The target was a Mus38-like protein from leotiomyceta, possibly a single domain of it. All structures and binding effects described here were computed, and none was measured.

Target sequence: MATAQTLAVIDIPGLHHSPSVEDFADSRNVSNGLPQPEEQPEISDTVLKNLGELFVRHDAHGAFGIHLLHAHFQVPEGHVLFGIQVQVSGNSESCWTKPVPAKELTTKPIHGHVFHLQPNGAFVPYEFQEGEAPSNASKVPKAFFQELAEFLHLKNLAGLVALQLLDGPRDRTQTELLVGPQGTLMMDTKDVLGFEPAQITTGWFFQVGEDGIISCKGNDVYAAKKNTHAVFRDSKPLPTVEALKAVLLQEGIIA

Starting minibinder: HSDDDDEERARLLRTLAFLAFFKAVTLKQLTQNAGKMTEHQKRRAKRLAAQNAEAMVEVIEAL

Computed backbone of the complex, before any changes:
Amino acid sequence: MATAQTLAVIDIPGLHHSPSVEDFADSRNVSNGLPQPEEQPEISDTVLKNLGELFVRHDAHGAFGIHLLHAHFQVPEGHVLFGIQVQVSGNSESCWTKPVPAKELTTKPIHGHVFHLQPNGAFVPYEFQEGEAPSNASKVPKAFFQELAEFLHLKNLAGLVALQLLDGPRDRTQTELLVGPQGTLMMDTKDVLGFEPAQITTGWFFQVGEDGIISCKGNDVYAAKKNTHAVFRDSKPLPTVEALKAVLLQEGIIA
Amino acid sequence: HSDDDDEERARLLRTLAFLAFFKAVTLKQLTQNAGKMTEHQKRRAKRLAAQNAEAMVEVIEAL
């Protein structure tokens, strides 16, 4: 218990304390500097194996996975990426991550959801969700974050790999849908109609089987057409979940 | 004095080296880029450097 793994190392905004207004401004700059998913190299199996061992060693695999650093769209000034849980098909909840005016979030408990490693070794959030950080995440030893920062820096992966909070069941694969400038929708793959096989994996989580073997599972993404990443062509606002669901029904993506 | 103890000491020494490196990066930003930083960014950088220094002490005491 009195080891370096229990040190109060670097505090992470959106995990160990509430994000500030300035953290929201910084998050937009992170988001808008990310590459397109097609520009990112594949994460090697060796890297994924080493990350899995690191996550399991610190018992972090129940709270965190990893996410590919990639652009969704340009986040407008004064906005941040904020995820809400919505039900658009069946009994499964989906996560709709969209730009939200930062001033609307200052009166709510907010936590970080996806974190980018900075050159100085700090993790900073660039996507957020409502509520306090889950206790299983905030209780992960700070030595995990230090060791992860060391690994990502040493392997030159800080521009490729983000740290992601896990939400929802881990017995299913999810599909990331780009809803134009209205954000992204993360849905259970079995609920997505007309889905083509994934071209790019954008999220991974780690599990330990009953045999003690560490496995890595990935999320899928729609293959982009040659010139576009948008699922929907209309840039009109989607102010409600009902409007989103109506578009998904119209496009034949859900039943 | 076991091989596991030697590995733990090596890991702690690597952590110490990285804490020192990250602190140096932070201090370099404060000395070379201060004119390009907001007051919030400066305060965060100073806090980060202080936290790194505190963590280094704790790692040294665990060796």

The binder lay against the target with two helices. On helix 1, F18, L19, F21 and F22 covered a target helix bearing Q146, A149, E150 and H153, while T15 hydrogen-bonded to target E150. Binder F22 and V25 met the target loop at N120. On helix 2, R44 formed a salt bridge with target D23, L48 rested on target I10, N120 and A122, and E58 reached target L7.

## Mutant 1

The swaps were F to M at position 22, T to V at 26 and R to Q at 44. Predicted affinity was far lower, and no reliable pose emerged. Losing the F22 ring or the R44 charge facing target D23 could have mattered, but the effects could not be separated.

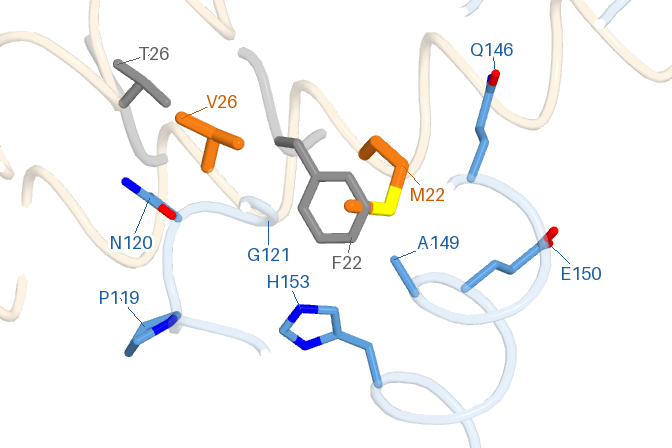
Binder swaps F22M and T26V near target N120, G121 and H153, with old side chains gray, new ones orange and target residues blue. Here and below, any dashes link polar atoms that lie close in one sampled model; the discussion ignores those that don't recur across predictions.

## Mutant 2

Swapping F to W at position 18 improved predicted binding, making this the running best. F18 had lain on target E150 and H153. In a shifted pose, W18 met target G121 and Q146 and hydrogen-bonded to the Q146 backbone. The broader ring and its NH donor probably outweighed the lost bond between binder T15 and target E150.

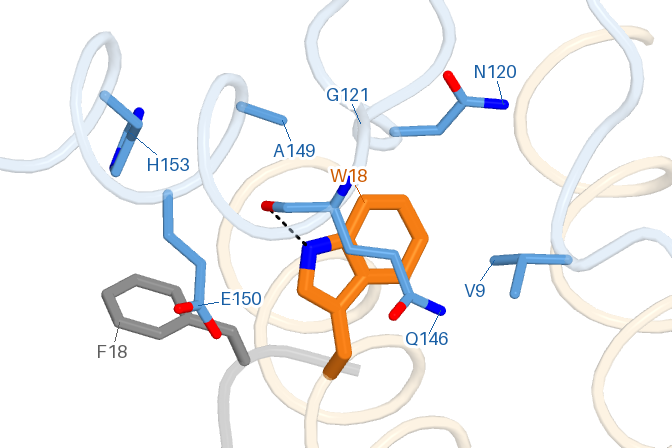
F18W with target G121, Q146, E150 and H153.

## Mutant 3

F to V at position 22 ranked far worse. F22 had spanned target N120, G121, A149, E150 and H153, and with valine the binder could not be placed reliably. This design apparently depended on the ring's reach.

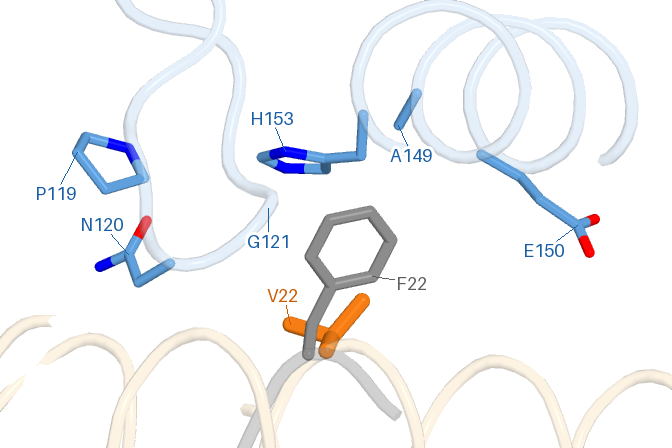
F22V with target N120, G121, A149 and H153.

## Mutant 4

F to V at position 22, now with A to Q at 62, was predicted to be severely damaging. Again the pose was uncertain. Binder A62 had only grazed target L7, and glutamine there did not make up for the missing ring.

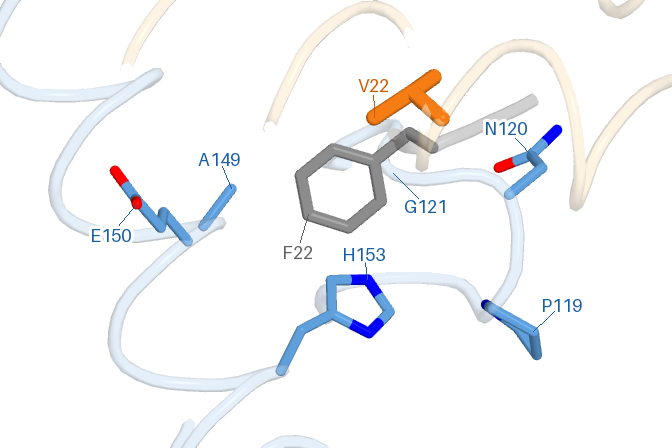
F22V beside target N120, A149, E150 and H153.

## Mutant 5

D to Y at position 4, L to K at 48 and E to L at 58 were predicted to destabilize the complex greatly. No dependable pose was found. L48 had nestled against target Q118, P119 and N120, where burying a charge might be costly, though the other swaps could have contributed.

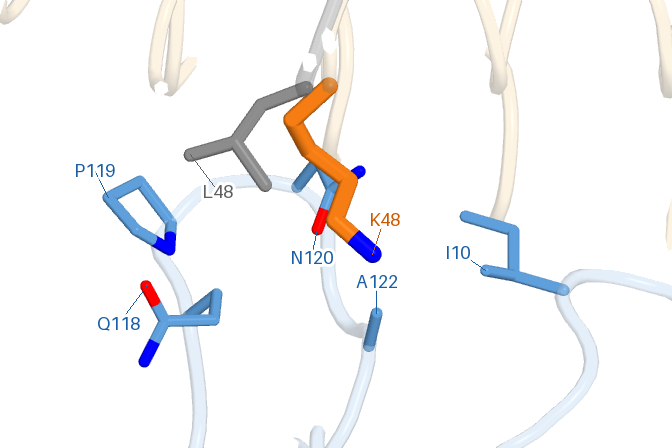
L48K laid onto the earlier pose, with target I10, P119 and N120.

## Mutant 6

F to K at position 21 and N to Y at 52 raised predicted affinity, and both were carried forward. K21 gave up the old ring's contacts with target H153 and L154, and binder W18 moved onto those residues as the pose shifted. Where N52 had brushed the target, Y52 lay against I10 and hydrogen-bonded to the N120 backbone, a plausible second anchor.

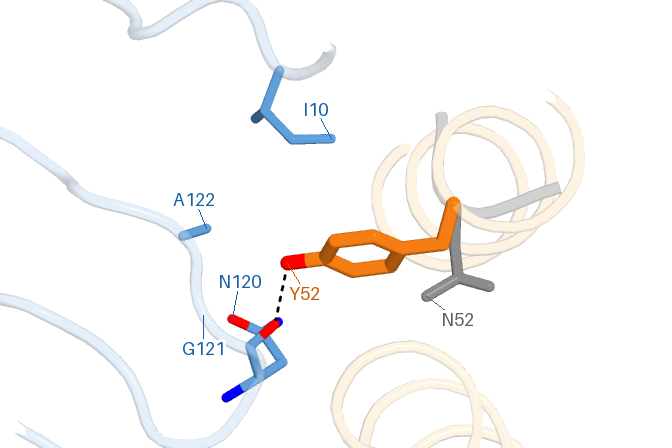
N52Y with target I10 and N120, the old binder laid onto the new pose.

## Mutant 7

With T to W at position 15 and H to N at 40, predicted binding was sharply reduced. The model found no convincing placement. Tryptophan may have been too bulky beside target E150, or asparagine may have lost the histidine's fit against target E22.

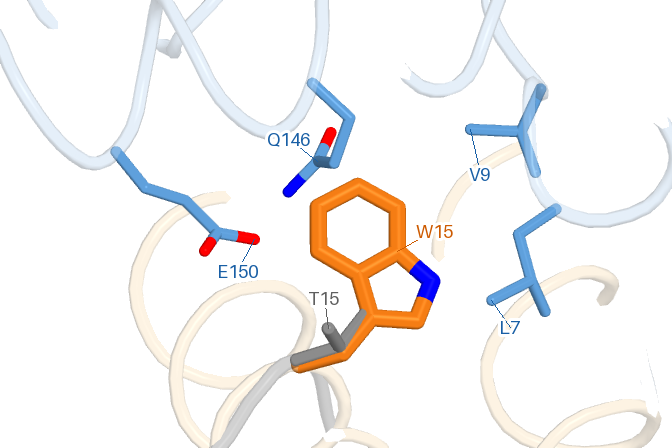
T15W laid onto the earlier pose, with target Q146 and E150.

## Mutant 8

V to L at position 25 ranked worse. Valine had fitted against target P119 and N120, whereas leucine only skimmed P119. Hydrogen bonds from binder Q29 to target N120 and binder Q41 to target D26 also vanished, suggesting that the longer side chain disturbed the fit along this loop.

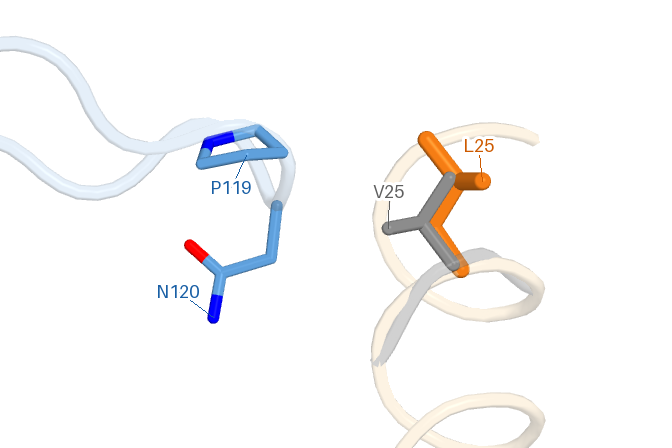
V25L with target P119 and N120.

## Mutant 9

K to Q at position 36 and Y to N at 52 lowered predicted affinity. Position 36 made no lasting contact in either form. N52 lost the bond to the target N120 backbone and most of the contact with target I10, so removing the tyrosine was the likelier cause.

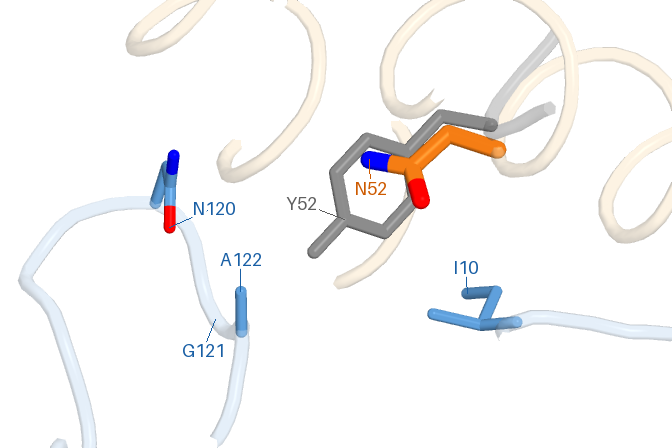
Y52N with target I10, N120 and A122.

## Mutant 10

F to V at position 22, this time alongside the existing K21 and Y52, was predicted to be advantageous and became the running best. Valine kept target N120 and G121 but released A149 and H153. Binder T15 regained its bond to target E150, and W18 reached target Q146. The same swap had been damaging earlier, so the shifted pose or the Y52 anchor may have made the ring dispensable, letting helix 1 settle differently.

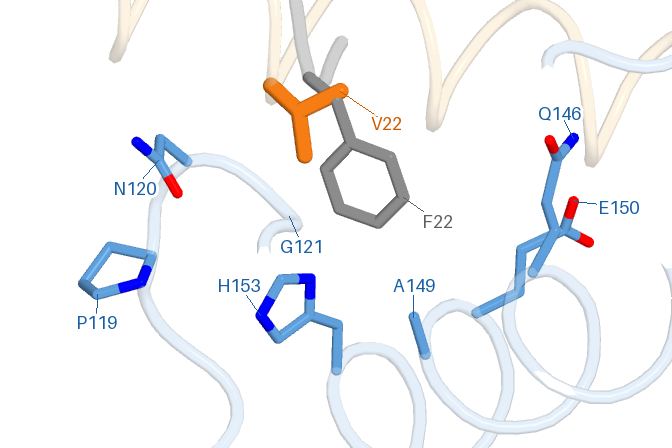
F22V with target N120, G121, Q146 and H153.

## Mutant 11

R to L at position 11 and L to V at 12 ranked far worse, leaving no trustworthy pose. Neither original residue had consistently touched the target, so the contacts offered no explanation.

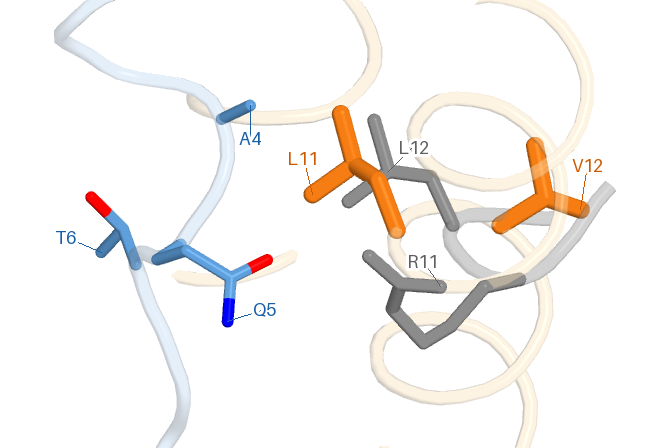
R11L and L12V laid onto the earlier pose, with target A4, Q5 and T6.

## Mutant 12

Q to E at position 29 left predicted binding essentially unchanged and was not kept. Glutamate lacks the amide donor of glutamine, and the hydrogen bond to target N120 dwindled to a glancing contact. That bond seemed to contribute little.

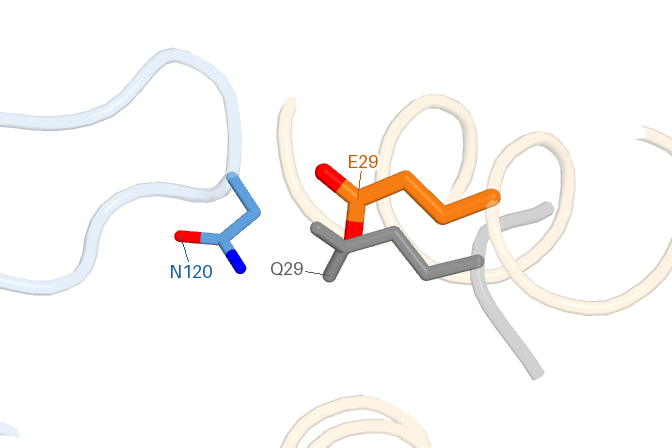
Q29E with target N120.

## Mutant 13

Q to S at position 41, L to M at 48 and A to Q at 62 were predicted to stabilize the complex, and all entered the running best. M48 retained target I10 and N120 and added A122, perhaps through its greater flexibility. S41 surrendered a hydrogen bond to target D26, while Q62 came lightly against target A4 and T6. Binder Y52 and V59 also gained target A8 and T6, respectively. Helix 2 seemed better seated, but no single swap could be credited.

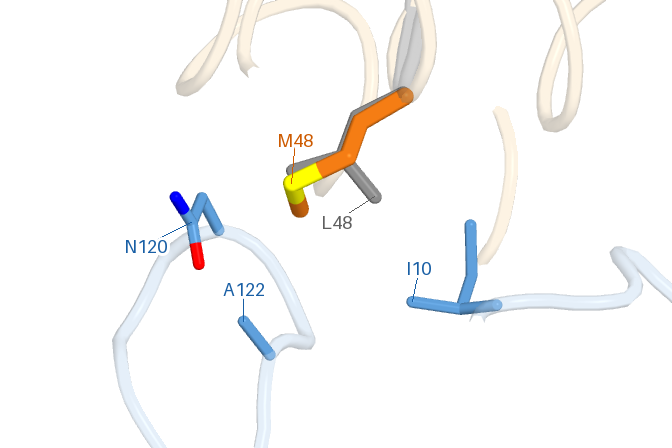
L48M with target I10, N120 and A122.

## Mutant 14

Q to M at position 62 was predicted to be tolerated, ranking about the same, and Q62 stayed. Both side chains only brushed target A4 and T6, probably too lightly for polarity to matter.

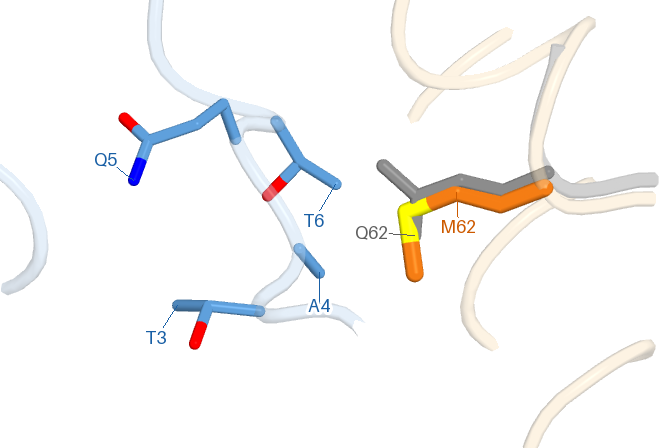
Q62M with target A4 and T6.

## Mutant 15

After V to M at position 22, A to Q at 55 and E to L at 58, predicted affinity was much lower. The binder moved: M22 met target G33 instead of N120 and G121, Q55 left target A8, and L58 had no stable partner. Binder W18 also lost target H153. Longer side chains at 22 or 55 may have crowded the close fit, though neither was tested alone here.

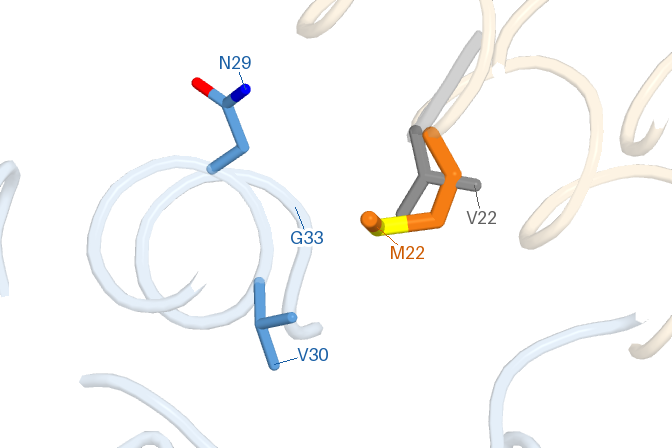
V22M with target N29, V30 and G33, the old binder laid onto the new pose.

## Mutant 16

W to Q at position 18 greatly reduced predicted binding. Tryptophan had covered target Q146, A149, E150 and H153. Glutamine preserved the hydrogen bond to H153 but otherwise lay only against E150, suggesting that the bond could not substitute for the ring's surface.

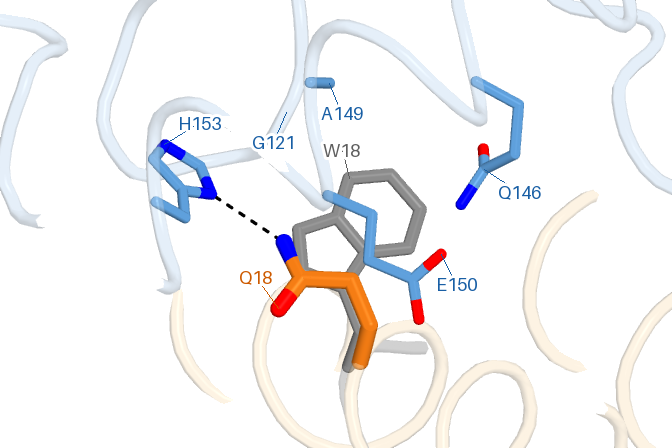
W18Q with target Q146, A149, E150 and H153.

## Mutant 17

W to L at position 18 ranked far worse, with no credible pose. Leucine offered neither a broad flat face nor a donor for target H153, so hydrophobic character alone appeared insufficient.

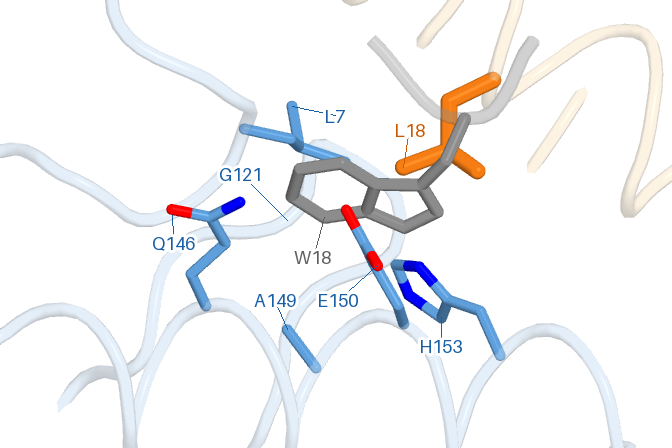
W18L with target Q146, A149, E150 and H153.

## The design and its target

Mutant 13 was the best overall, ranking far better than the start with a confidently modelled interface. It carried W18, K21, V22, S41, M48, Y52 and Q62.

Final sequence: HSDDDDEERARLLRTLAWLAKVKAVTLKQLTQNAGKMTEHSKRRAKRMAAQYAEAMVEVIEQL

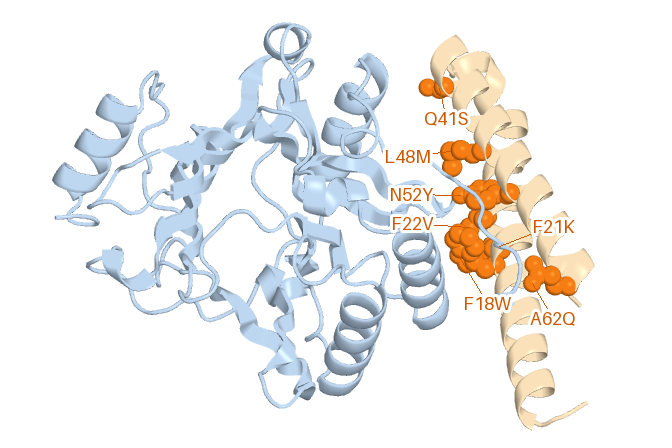
The final complex, with the target pale blue, the binder pale orange and side chains differing from the start as orange spheres.

The predictions favored two aromatic anchors on the binder: tryptophan at 18 across the target helix from Q146 to H153, and tyrosine at 52 against target A8 and I10, bonded to the N120 backbone. Between them, compact valines at binder 22 and 25 suited the target surface from P119 to G121, although V22 helped only once K21 and Y52 were present. Hydrophobic M48 sat against target I10 and A122. Binder T15 and R44 supplied polar partners for target E150 and D23, but neither was tested alone.

The predictions argued against smaller residues at binder 18, leucine at 25 and probably asparagine at 52. Lysine at 48, tryptophan at 15 and glutamine at 55 called for caution, having fared badly only in combinations. Positions 29 and 62 tolerated the similarly sized replacements tried.